Antibody variants against a bacterial DUF488 protein

The target is a bacterial DUF488 domain-containing protein. Its binding site combines a helical surface with neighbouring loops, one of them rich in arginine. The binder is an antibody Fv, made of VH and VL chains.

Target sequence: MTVRIVRLGTPRAADEGLRVGTVRRPPRGVPKSEFASRDFYDVWYPALSPSPELVAQALHATDEKQWRAFVRHFRKEMAEPDASRTLDLLAALSHQTNFSVGCYCEDEARCHRSVLRELLAERGAVID

Starting design: VH: QVQLVQSGAEVKKPGSSVKVSCKASGGTSTHLLIHWVRQAPGQGLEWMGIIISKYGVVYYNQRFKGRVTITADESTSTAYMELSSLRSEDTAVYYCARNGEDSDNPLIFHVWGQGTLVTVSS VL: DIVMTQTPLSLSVTPGQPASISCRSSQSIDSFFDLYGLHWYLQKPGQSPQLLIYEISNRASGVPDRFSGSGSGTDFTLKISRVEAEDVGVYYCMQFTGGLPTFGQGTKLEIK

Predicted starting complex, target first:
């Protein structure tokens, strides 16, 4: 069993399981009844997404030092009890069932899902 | 209904500095996310920088090459923009702006200060 | 830096007639964290700018439905279906998609 880190809106893997949207917004211009059928997500979970202030920081990050500052601050947000305990739960569940977490950004390397990948890996998650 | 109130107009000599204040009132958060934008007479708008007080970070338009310093004091809900080594072309109205409190997009200027005219002349 | 080019730079319109303002970016305007960074502001004479349209097509609170925004990629349009005297001012598009935010040059709308 494994967790995948995915880009929302991309075709699902055959055995992907539940797709969790770790985003602050639902997909633009899509009726709620179509979120799952159009491969965005089955469950909306914004608590694992950056705060609006941190999104502003990420938008201005133009060099590697500034990006590392975003990563450091996002890790601090994810260290808050509710987010941290959710990540512990997801890491444990990755040994028991298939599921995925994701965000909209095209480039994982400049998106918070790359940090979620690291945070899950640190907790012993089985990551595809 | 957050409001932004700026300090009054200033007349400055070339080579001096100016510090403009922007006080936020009517909001529910102690954190400040404030943009600074200027407008030279008869010209368009130019973004100068942003402060995100929650994380203690500031970003600047590099066009100003270190002449701008943006700070905030959360205890007074006030942001400051200081422009040093003033030149005649720095004559402009200086605005502070921010997103609305109900907005999850911090990059939309829902709220603008009234503007501060800074005149740089000999 | 993304350059925003507005056309026309000046409009003179008879009240009740439509108006259209174009904004072209030097690079495609992409979303970031599903936030679209193309906005329109109106600066009425003697006033601060005010938000008119955000994220391409959403009207700000209190903006009449005669204002509409559209576009994608590099080409964006603000339309006013019926110009009224209160619409006088300078219209600016702005991009904010990462790095340095930039504005168009402005389009001055006057009543003929």
């Amino acid at each position: 069993m494994t967790v995948r880190i995915v880009r929302l809106g991309t075709p699902r893997a055959a055995d992907e399981g539940l797709r969790v949207g770790t985003v602050r917004r639902p997909p633009r211009g899509v009726p709620k009844s179509e979120f799952a059928s159009r491969d965005f997500y089955d469950v909306w979970y914004p608590a694992l997404s950056p705060s609006p202030e941190l999104v502003a920081q990420a938008l201005h990050a133009t060099d590697e030092k500034q990006w590392r500052a975003f990563v450091r601050h996002f890790r601090k947000e994810m260290a808050e009890p509710d987010a941290s305990r959710t990540l512990d739960l997801l890491a444990a569940l990755s040994h028991q069932t298939n599921f995925s977490v994701g965000c909209y950004c095209e480039d994982e390397a400049r998106c918070h899902r790359s940090v979620l990948r690291e945070l899950l890996a640190e907790r012993g998650a089985v990551i595809d | 209904q957050v409001q932004l109130v700026q300090s009054g107009a200033e007349v400055k000599k070339p080579g001096s500095s100016v510090k403009v204040s922007c006080k936020a009132s009517g909001g529910t958060s102690t954190h400040l996310l404030i943009h600074w934008v200027r407008q030279a007479p008869g010209q368009g708008l130019e973004w100068m920088g942003i402060i995100i007080s929650k994380y203690g970070v500031v970003y600047y338009n590099q066009r100003f090459k270190g002449r701008v310093t943006i700070t905030a004091d959360e205890s007074t809900s006030t942001a400051y923009m200081e422009l040093s080594s003033l030149r005649s072309e720095d004559t402009a109205v200086y605005y502070c702006a921010r997103n609305g409190e109900d907005s999850d997009n911090p990059l939309i200027f829902h709220v603008w200060g009234q503007g501060t005219l800074v005149t740089v002349s000999s | 830096d993304i350059v925003m080019t507005q056309t026309p730079l000046s409009l003179s319109v008879t009240p009740g007639q439509p108006a259209s303002i174009s904004c072209r970016s030097s690079q495609s305007i992409d979303s970031f964290f599903d936030l679209y960074g193309l906005h329109w502001y109106l600066q009425k004479p003697g006033q601060s700018p005010q938000l008119l349209i955000y994220e391409i097509s959403n009207r700000a609170s209190g903006v009449p439905d005669r204002f509409s925004g559209s576009g994608s990629g590099t080409d964006f349009t603000l339309k006013i279906s019926r110009v009224e005297a209160e619409d006088v001012g300078v219209y600016y598009c702005m991009q904010f998609t990462g790095g340095l935010p930039t504005f168009g040059q402005g389009t001055k709308l006057e009543i003929k």

All structures and binding outcomes here come from computation, not measurement. Numbering runs sequentially along each chain rather than by an antibody scheme. Binder positions are marked VH or VL, and numbered residues without either label belong to the target. Each variant is compared with the parent, the best design so far.

1. Is VL Asp34 to Val harmful or helpful to the complex with the target? Result: Neither; it is predicted to be roughly neutral. In CDR-L1, both residues hydrogen-bond to Arg25 through their backbone and rest against Tyr104. Valine adds packing on Arg25, while its neighbours lose touch with Val55 and Ala58. A backbone bond needs no particular side chain, which may explain the tolerance. The parent keeps aspartate.

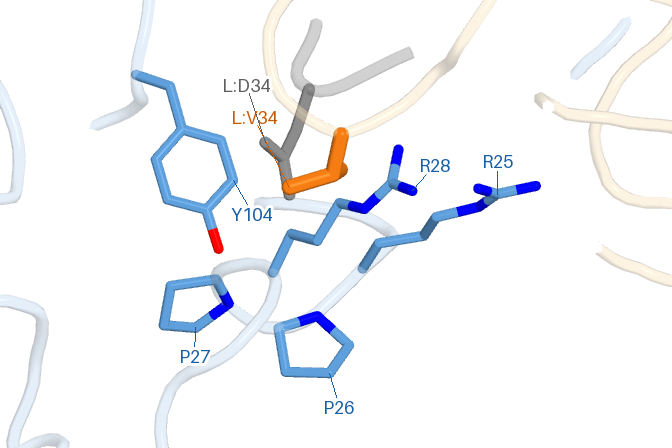
VL Asp34 to Val, with the old side chain gray, the new one orange and target residues, including Arg25, Arg28 and Tyr104, blue. Only one of the repeated predictions is pictured each time, with dashes for its possible hydrogen bonds; the discussion ignores those that don't recur across predictions.

2. How would binding shift if the binder took on VH Tyr59 to His? Result: It would probably not shift. This CDR-H2 tyrosine lies against Gln57, His60 and Gln66, whereas the smaller histidine reaches only His60. The glutamine contacts therefore seem to add little. Tyrosine stays.

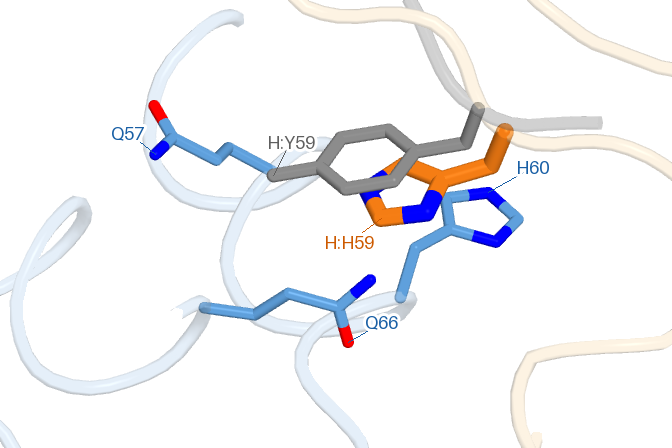
VH Tyr59 to His, beside target Gln57, His60 and Gln66.

3. Will VL Glu55 to Gln let the binder engage the target more strongly? Result: No, less strongly, by prediction. The CDR-L2 glutamate forms a salt bridge with Arg25. Glutamine, similar in size but uncharged, keeps the backbone hydrogen bond to Arg28 and loses that bridge. VH Asp104 also switches its salt bridge from Arg25 to Arg24. Leaving Arg25 without these acidic partners is the likely cost, and glutamate is retained.

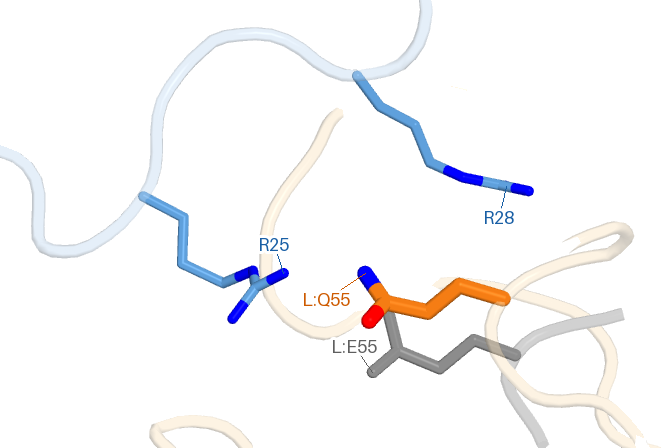
VL Glu55 to Gln, with target Arg25 and Arg28.

4. Does VL Ser57 to Glu harm or help the complex? Result: Neither; modelled binding is about the same. In CDR-L2, serine's hydrogen bond to Arg28 becomes a salt bridge. The added attraction may only repay the cost of drawing charged groups away from water. The parent is unchanged.

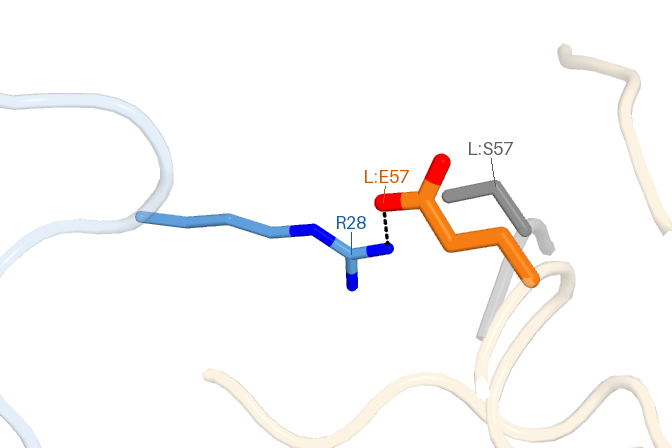
VL Ser57 to Glu, next to target Arg28.

5. How would binding shift with VH Pro106 to Leu? Result: It is predicted to strengthen. Proline in CDR-H3 touches Pro52 and Ala56, while leucine lies against Pro52 and Glu53 at the start of the helix. VH Lys54 gains a salt bridge to Glu53, although VH Leu33 and VH Ile52 lose their packing there. A larger, more flexible hydrophobic residue may fit this spot better, or the benefit may come through the new bridge. This variant becomes the parent.

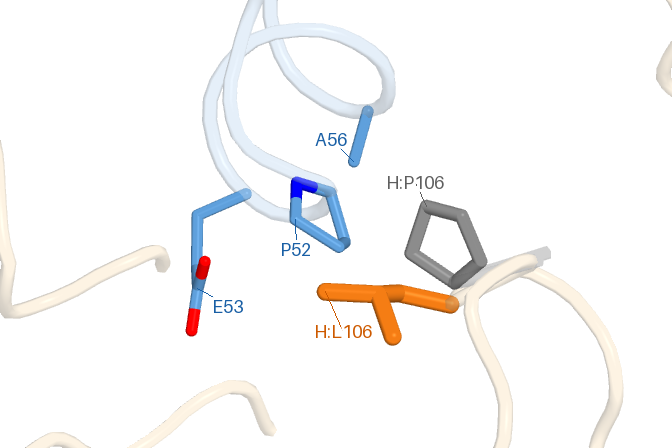
VH Pro106 to Leu, with target Pro52, Glu53 and Ala56.

6. Will VH Ile52 to Phe let the binder engage the target more strongly? Result: No, about as strongly in the model. The ring keeps this CDR-H2 position's contacts with Ala56 and Gln57 and extends to Glu53 and His60. However, the salt bridge from VH Lys54 to Glu53 and the hydrogen bond from VH Tyr55 to Glu77 disappear. Extra packing and lost polar bonds plausibly cancel, and isoleucine stays.

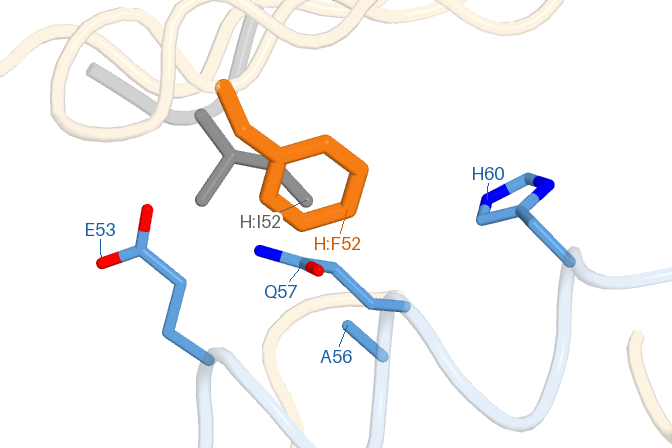
VH Ile52 to Phe, among target Glu53, Ala56, Gln57 and His60.

7. Is VL Phe33 to Glu harmful or helpful to the complex? Result: Helpful, according to the prediction. The CDR-L1 phenylalanine sits against Pro50, Val55, Cys105 and His112. Glutamate instead lies along Cys103, Tyr104 and Cys105 and hydrogen-bonds to the backbone of Tyr104 and Cys105. Backbone NH groups are good partners for a carboxylate, so this loop probably offers bonds that the ring cannot use. Next door, VL Asp34 gains a hydrogen bond to the backbone of Arg28. The mutation is carried forward.

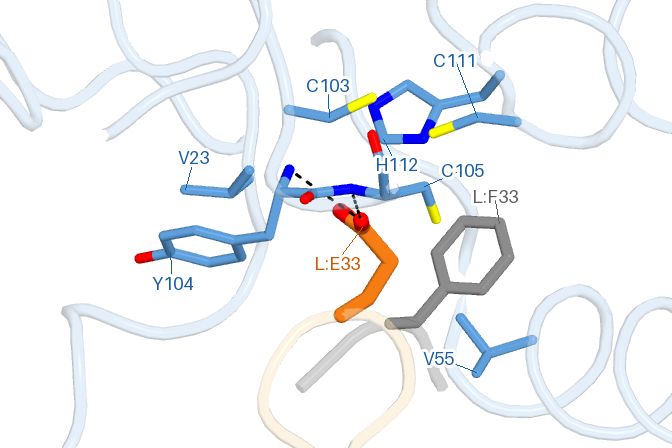
VL Phe33 to Glu, with target Val55, Cys103, Tyr104, Cys105 and His112.

8. How would binding shift if the binder took on VL Leu35 to Glu? Result: It is expected to weaken greatly. In the parent, this CDR-L1 leucine contacts Arg25 and Val55. Glutamate loses Val55 but forms a salt bridge with Arg24, as does VH Asp104. The contacts alone do not explain so large a drop. One possibility is that a charge is costly in a partly nonpolar spot, especially beside the acidic VL Glu33 and VL Asp34. Leucine is retained.

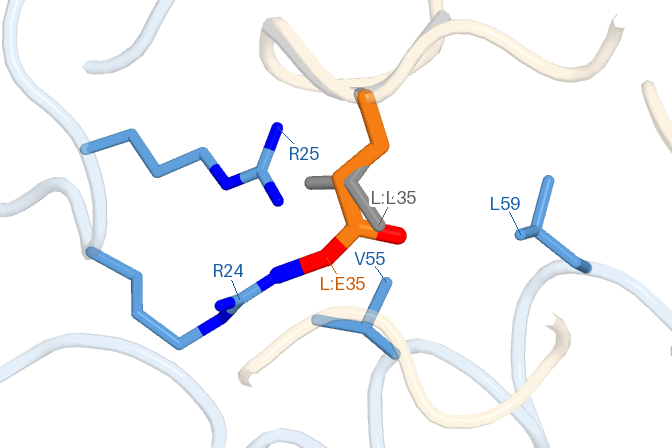
VL Leu35 to Glu, near target Arg24, Arg25, Val55 and Leu59.

9. Will VL Ser57 to Gln let the binder hold the target more strongly? Result: No, about as strongly, as computed. Glutamine leans on Arg28 in place of serine's hydrogen bond. Since glutamate here is also neutral, the way this position meets Arg28 seems to matter little. Serine remains.

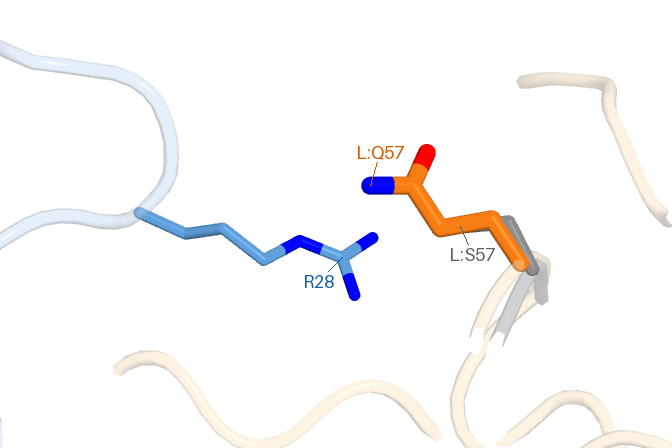
VL Ser57 to Gln, beside target Arg28.

10. Is VH Leu107 to Asp harmful or helpful to the complex? Result: Helpful; predicted binding improves. The CDR-H3 leucine's nonpolar contacts with Ala56 and Leu59 give way to a hydrogen bond from aspartate to His60. VL Gly99 loses its backbone bond to His60, and VL Phe96 gains contact with Leu59. The histidine may prefer a carboxylate partner, while the phenylalanine makes up some of the lost packing. This variant is the new parent.

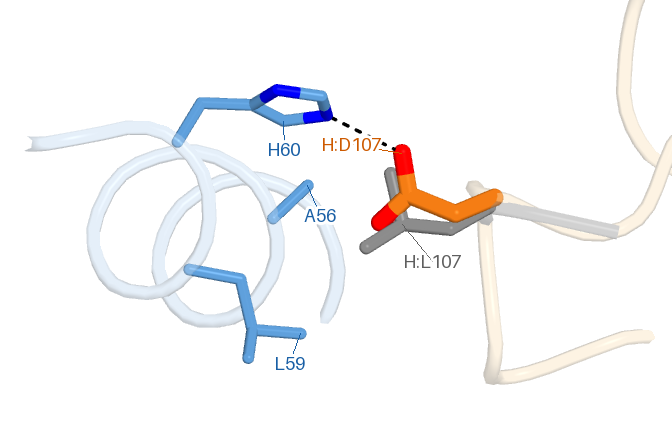
VH Leu107 to Asp, with target Ala56, Leu59 and His60.

11. How would binding shift if the current parent took on VH Ile52 to Phe? Result: It is not expected to shift. Here isoleucine and phenylalanine both touch Glu53, Ala56 and Gln57. Other binder residues gain some packing, but VH Lys54 again loses its salt bridge and VH Tyr55 its hydrogen bond. The trade appears as even as before, so the parent stands.

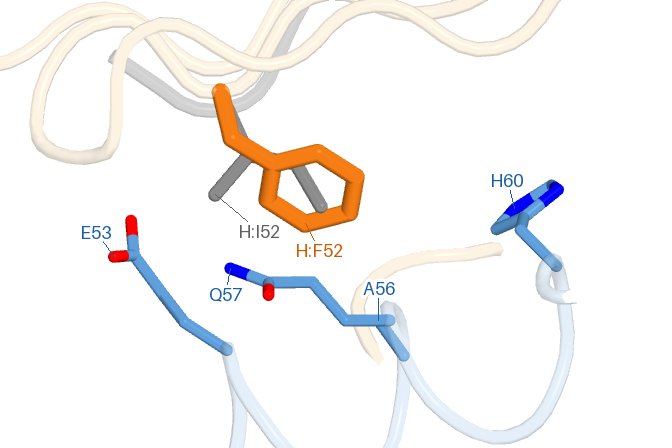
VH Ile52 to Phe, alongside target Glu53, Ala56, Gln57 and His60.

12. Will VH Tyr55 to Asn let the binder engage the target more strongly? Result: No, about as strongly, by prediction. The CDR-H2 tyrosine covers Glu53, Leu54 and His73 and hydrogen-bonds to Glu77. Of these, asparagine keeps only His73, but it forms a hydrogen bond to Gln57 that may compensate for the missing ring. Tyrosine is kept.

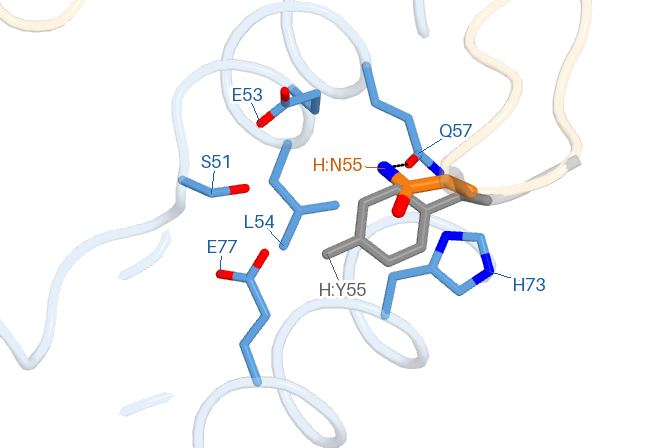
VH Tyr55 to Asn, with target Glu53, Leu54, Gln57, His73 and Glu77.

13. Does VH Asp107 to Glu harm or help the complex? Result: Neither; the computed effect is roughly neutral. Glutamate preserves the hydrogen bond to His60 and adds some packing against it. This suggests that the carboxylate matters more than the length of the side chain carrying it. Aspartate stays.

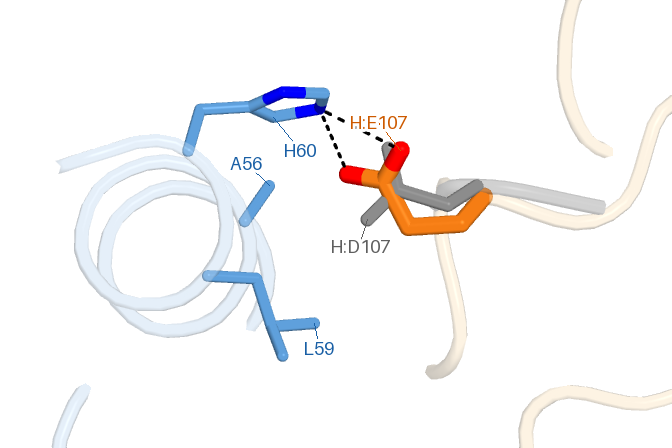
VH Asp107 to Glu, near target Ala56, Leu59 and His60.

14. How would binding shift with VL Ile56 to Val? Result: No real shift is predicted. This CDR-L2 isoleucine only grazes Arg28, and the shorter valine makes no lasting contact with the target. There seems to be little to lose at this edge of the interface. The parent is unchanged.

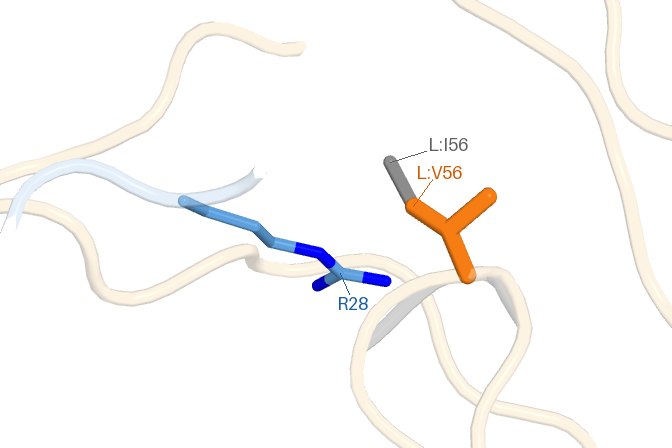
VL Ile56 to Val, shown with target Arg28.

15. Will VH Ile50 to Tyr let the binder engage the target more strongly? Result: No, less strongly in the model. The CDR-H2 isoleucine rests against His60, whereas tyrosine finds no stable contact. Framework residue VH Trp47 also loses His60, VH Ile52 loses Ala56, and the salt bridge from VH Lys54 to Glu53 breaks. The ring is probably too bulky here and unsettles its neighbours. Isoleucine is retained.

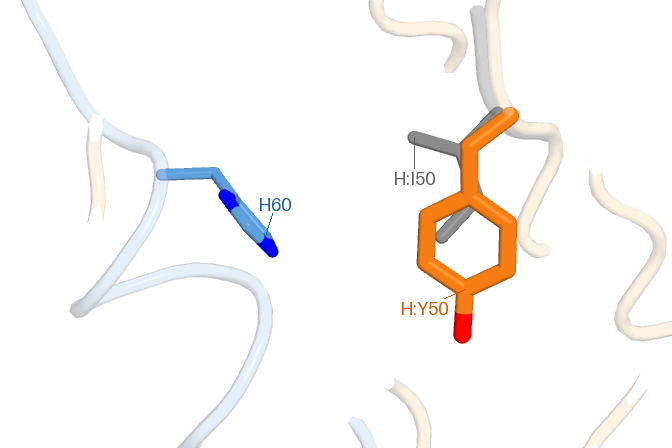
VH Ile50 to Tyr, shown with target His60.

16. Is VL Asn58 to Tyr harmful or helpful to the complex? Result: Neither; it is predicted to be roughly neutral. Asparagine in CDR-L2 hardly reaches Arg28, while tyrosine lies against it and forms a hydrogen bond. The added contacts bring no clear benefit, perhaps because holding a flexible arginine still has its own cost. Asparagine remains.

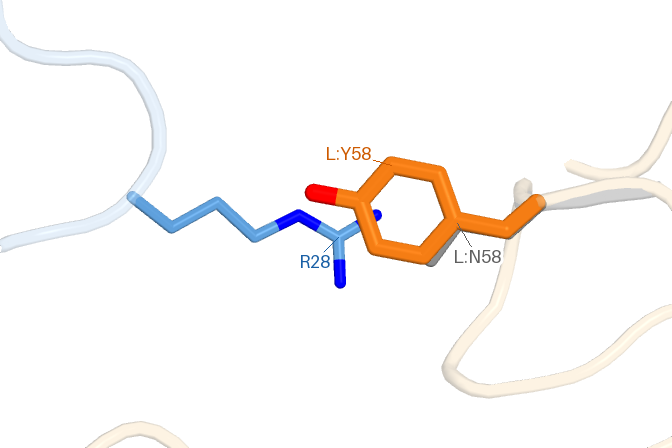
VL Asn58 to Tyr, next to target Arg28.

The best design overall is variant 10, which combines VH Pro106 to Leu, VL Phe33 to Glu and VH Leu107 to Asp. It is predicted to bind far better than the starting design, and its interface is modelled with confidence.

Final design: VH: QVQLVQSGAEVKKPGSSVKVSCKASGGTSTHLLIHWVRQAPGQGLEWMGIIISKYGVVYYNQRFKGRVTITADESTSTAYMELSSLRSEDTAVYYCARNGEDSDNLDIFHVWGQGTLVTVSS VL: DIVMTQTPLSLSVTPGQPASISCRSSQSIDSFEDLYGLHWYLQKPGQSPQLLIYEISNRASGVPDRFSGSGSGTDFTLKISRVEAEDVGVYYCMQFTGGLPTFGQGTKLEIK

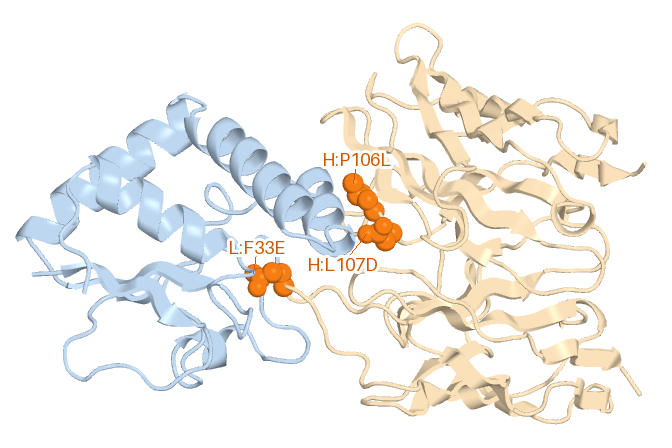
The whole final complex, with the target pale blue, the binder pale orange and side chains that differ from the start as orange spheres.

What does this target want from a binder? Along the helix, the predictions favor leucine at VH 106, against Pro52 and Glu53, and an acid at VH 107 to hydrogen-bond with His60, where aspartate and glutamate serve about equally. They also favor isoleucine over a bulky tyrosine at VH 50, which flanks His60 together with VH Trp47 and VL Phe96.

At the loops, the predictions favor glutamate at VL 33 to meet the backbone of Tyr104 and Cys105, glutamate at VL 55 to pair with Arg25 alongside VH Asp104, and nonpolar leucine at VL 35. Positions VH 52, 55 and 59 and VL 34, 56, 57 and 58 tolerate the substitutions tried, with no predicted gain.

The changes to avoid, on these predictions, are removing the charge at VL 55, crowding VH 50 and, above all, placing glutamate at VL 35. Acids are favored at particular positions, and an extra salt bridge to one of the target's arginines is not enough by itself to improve predicted binding.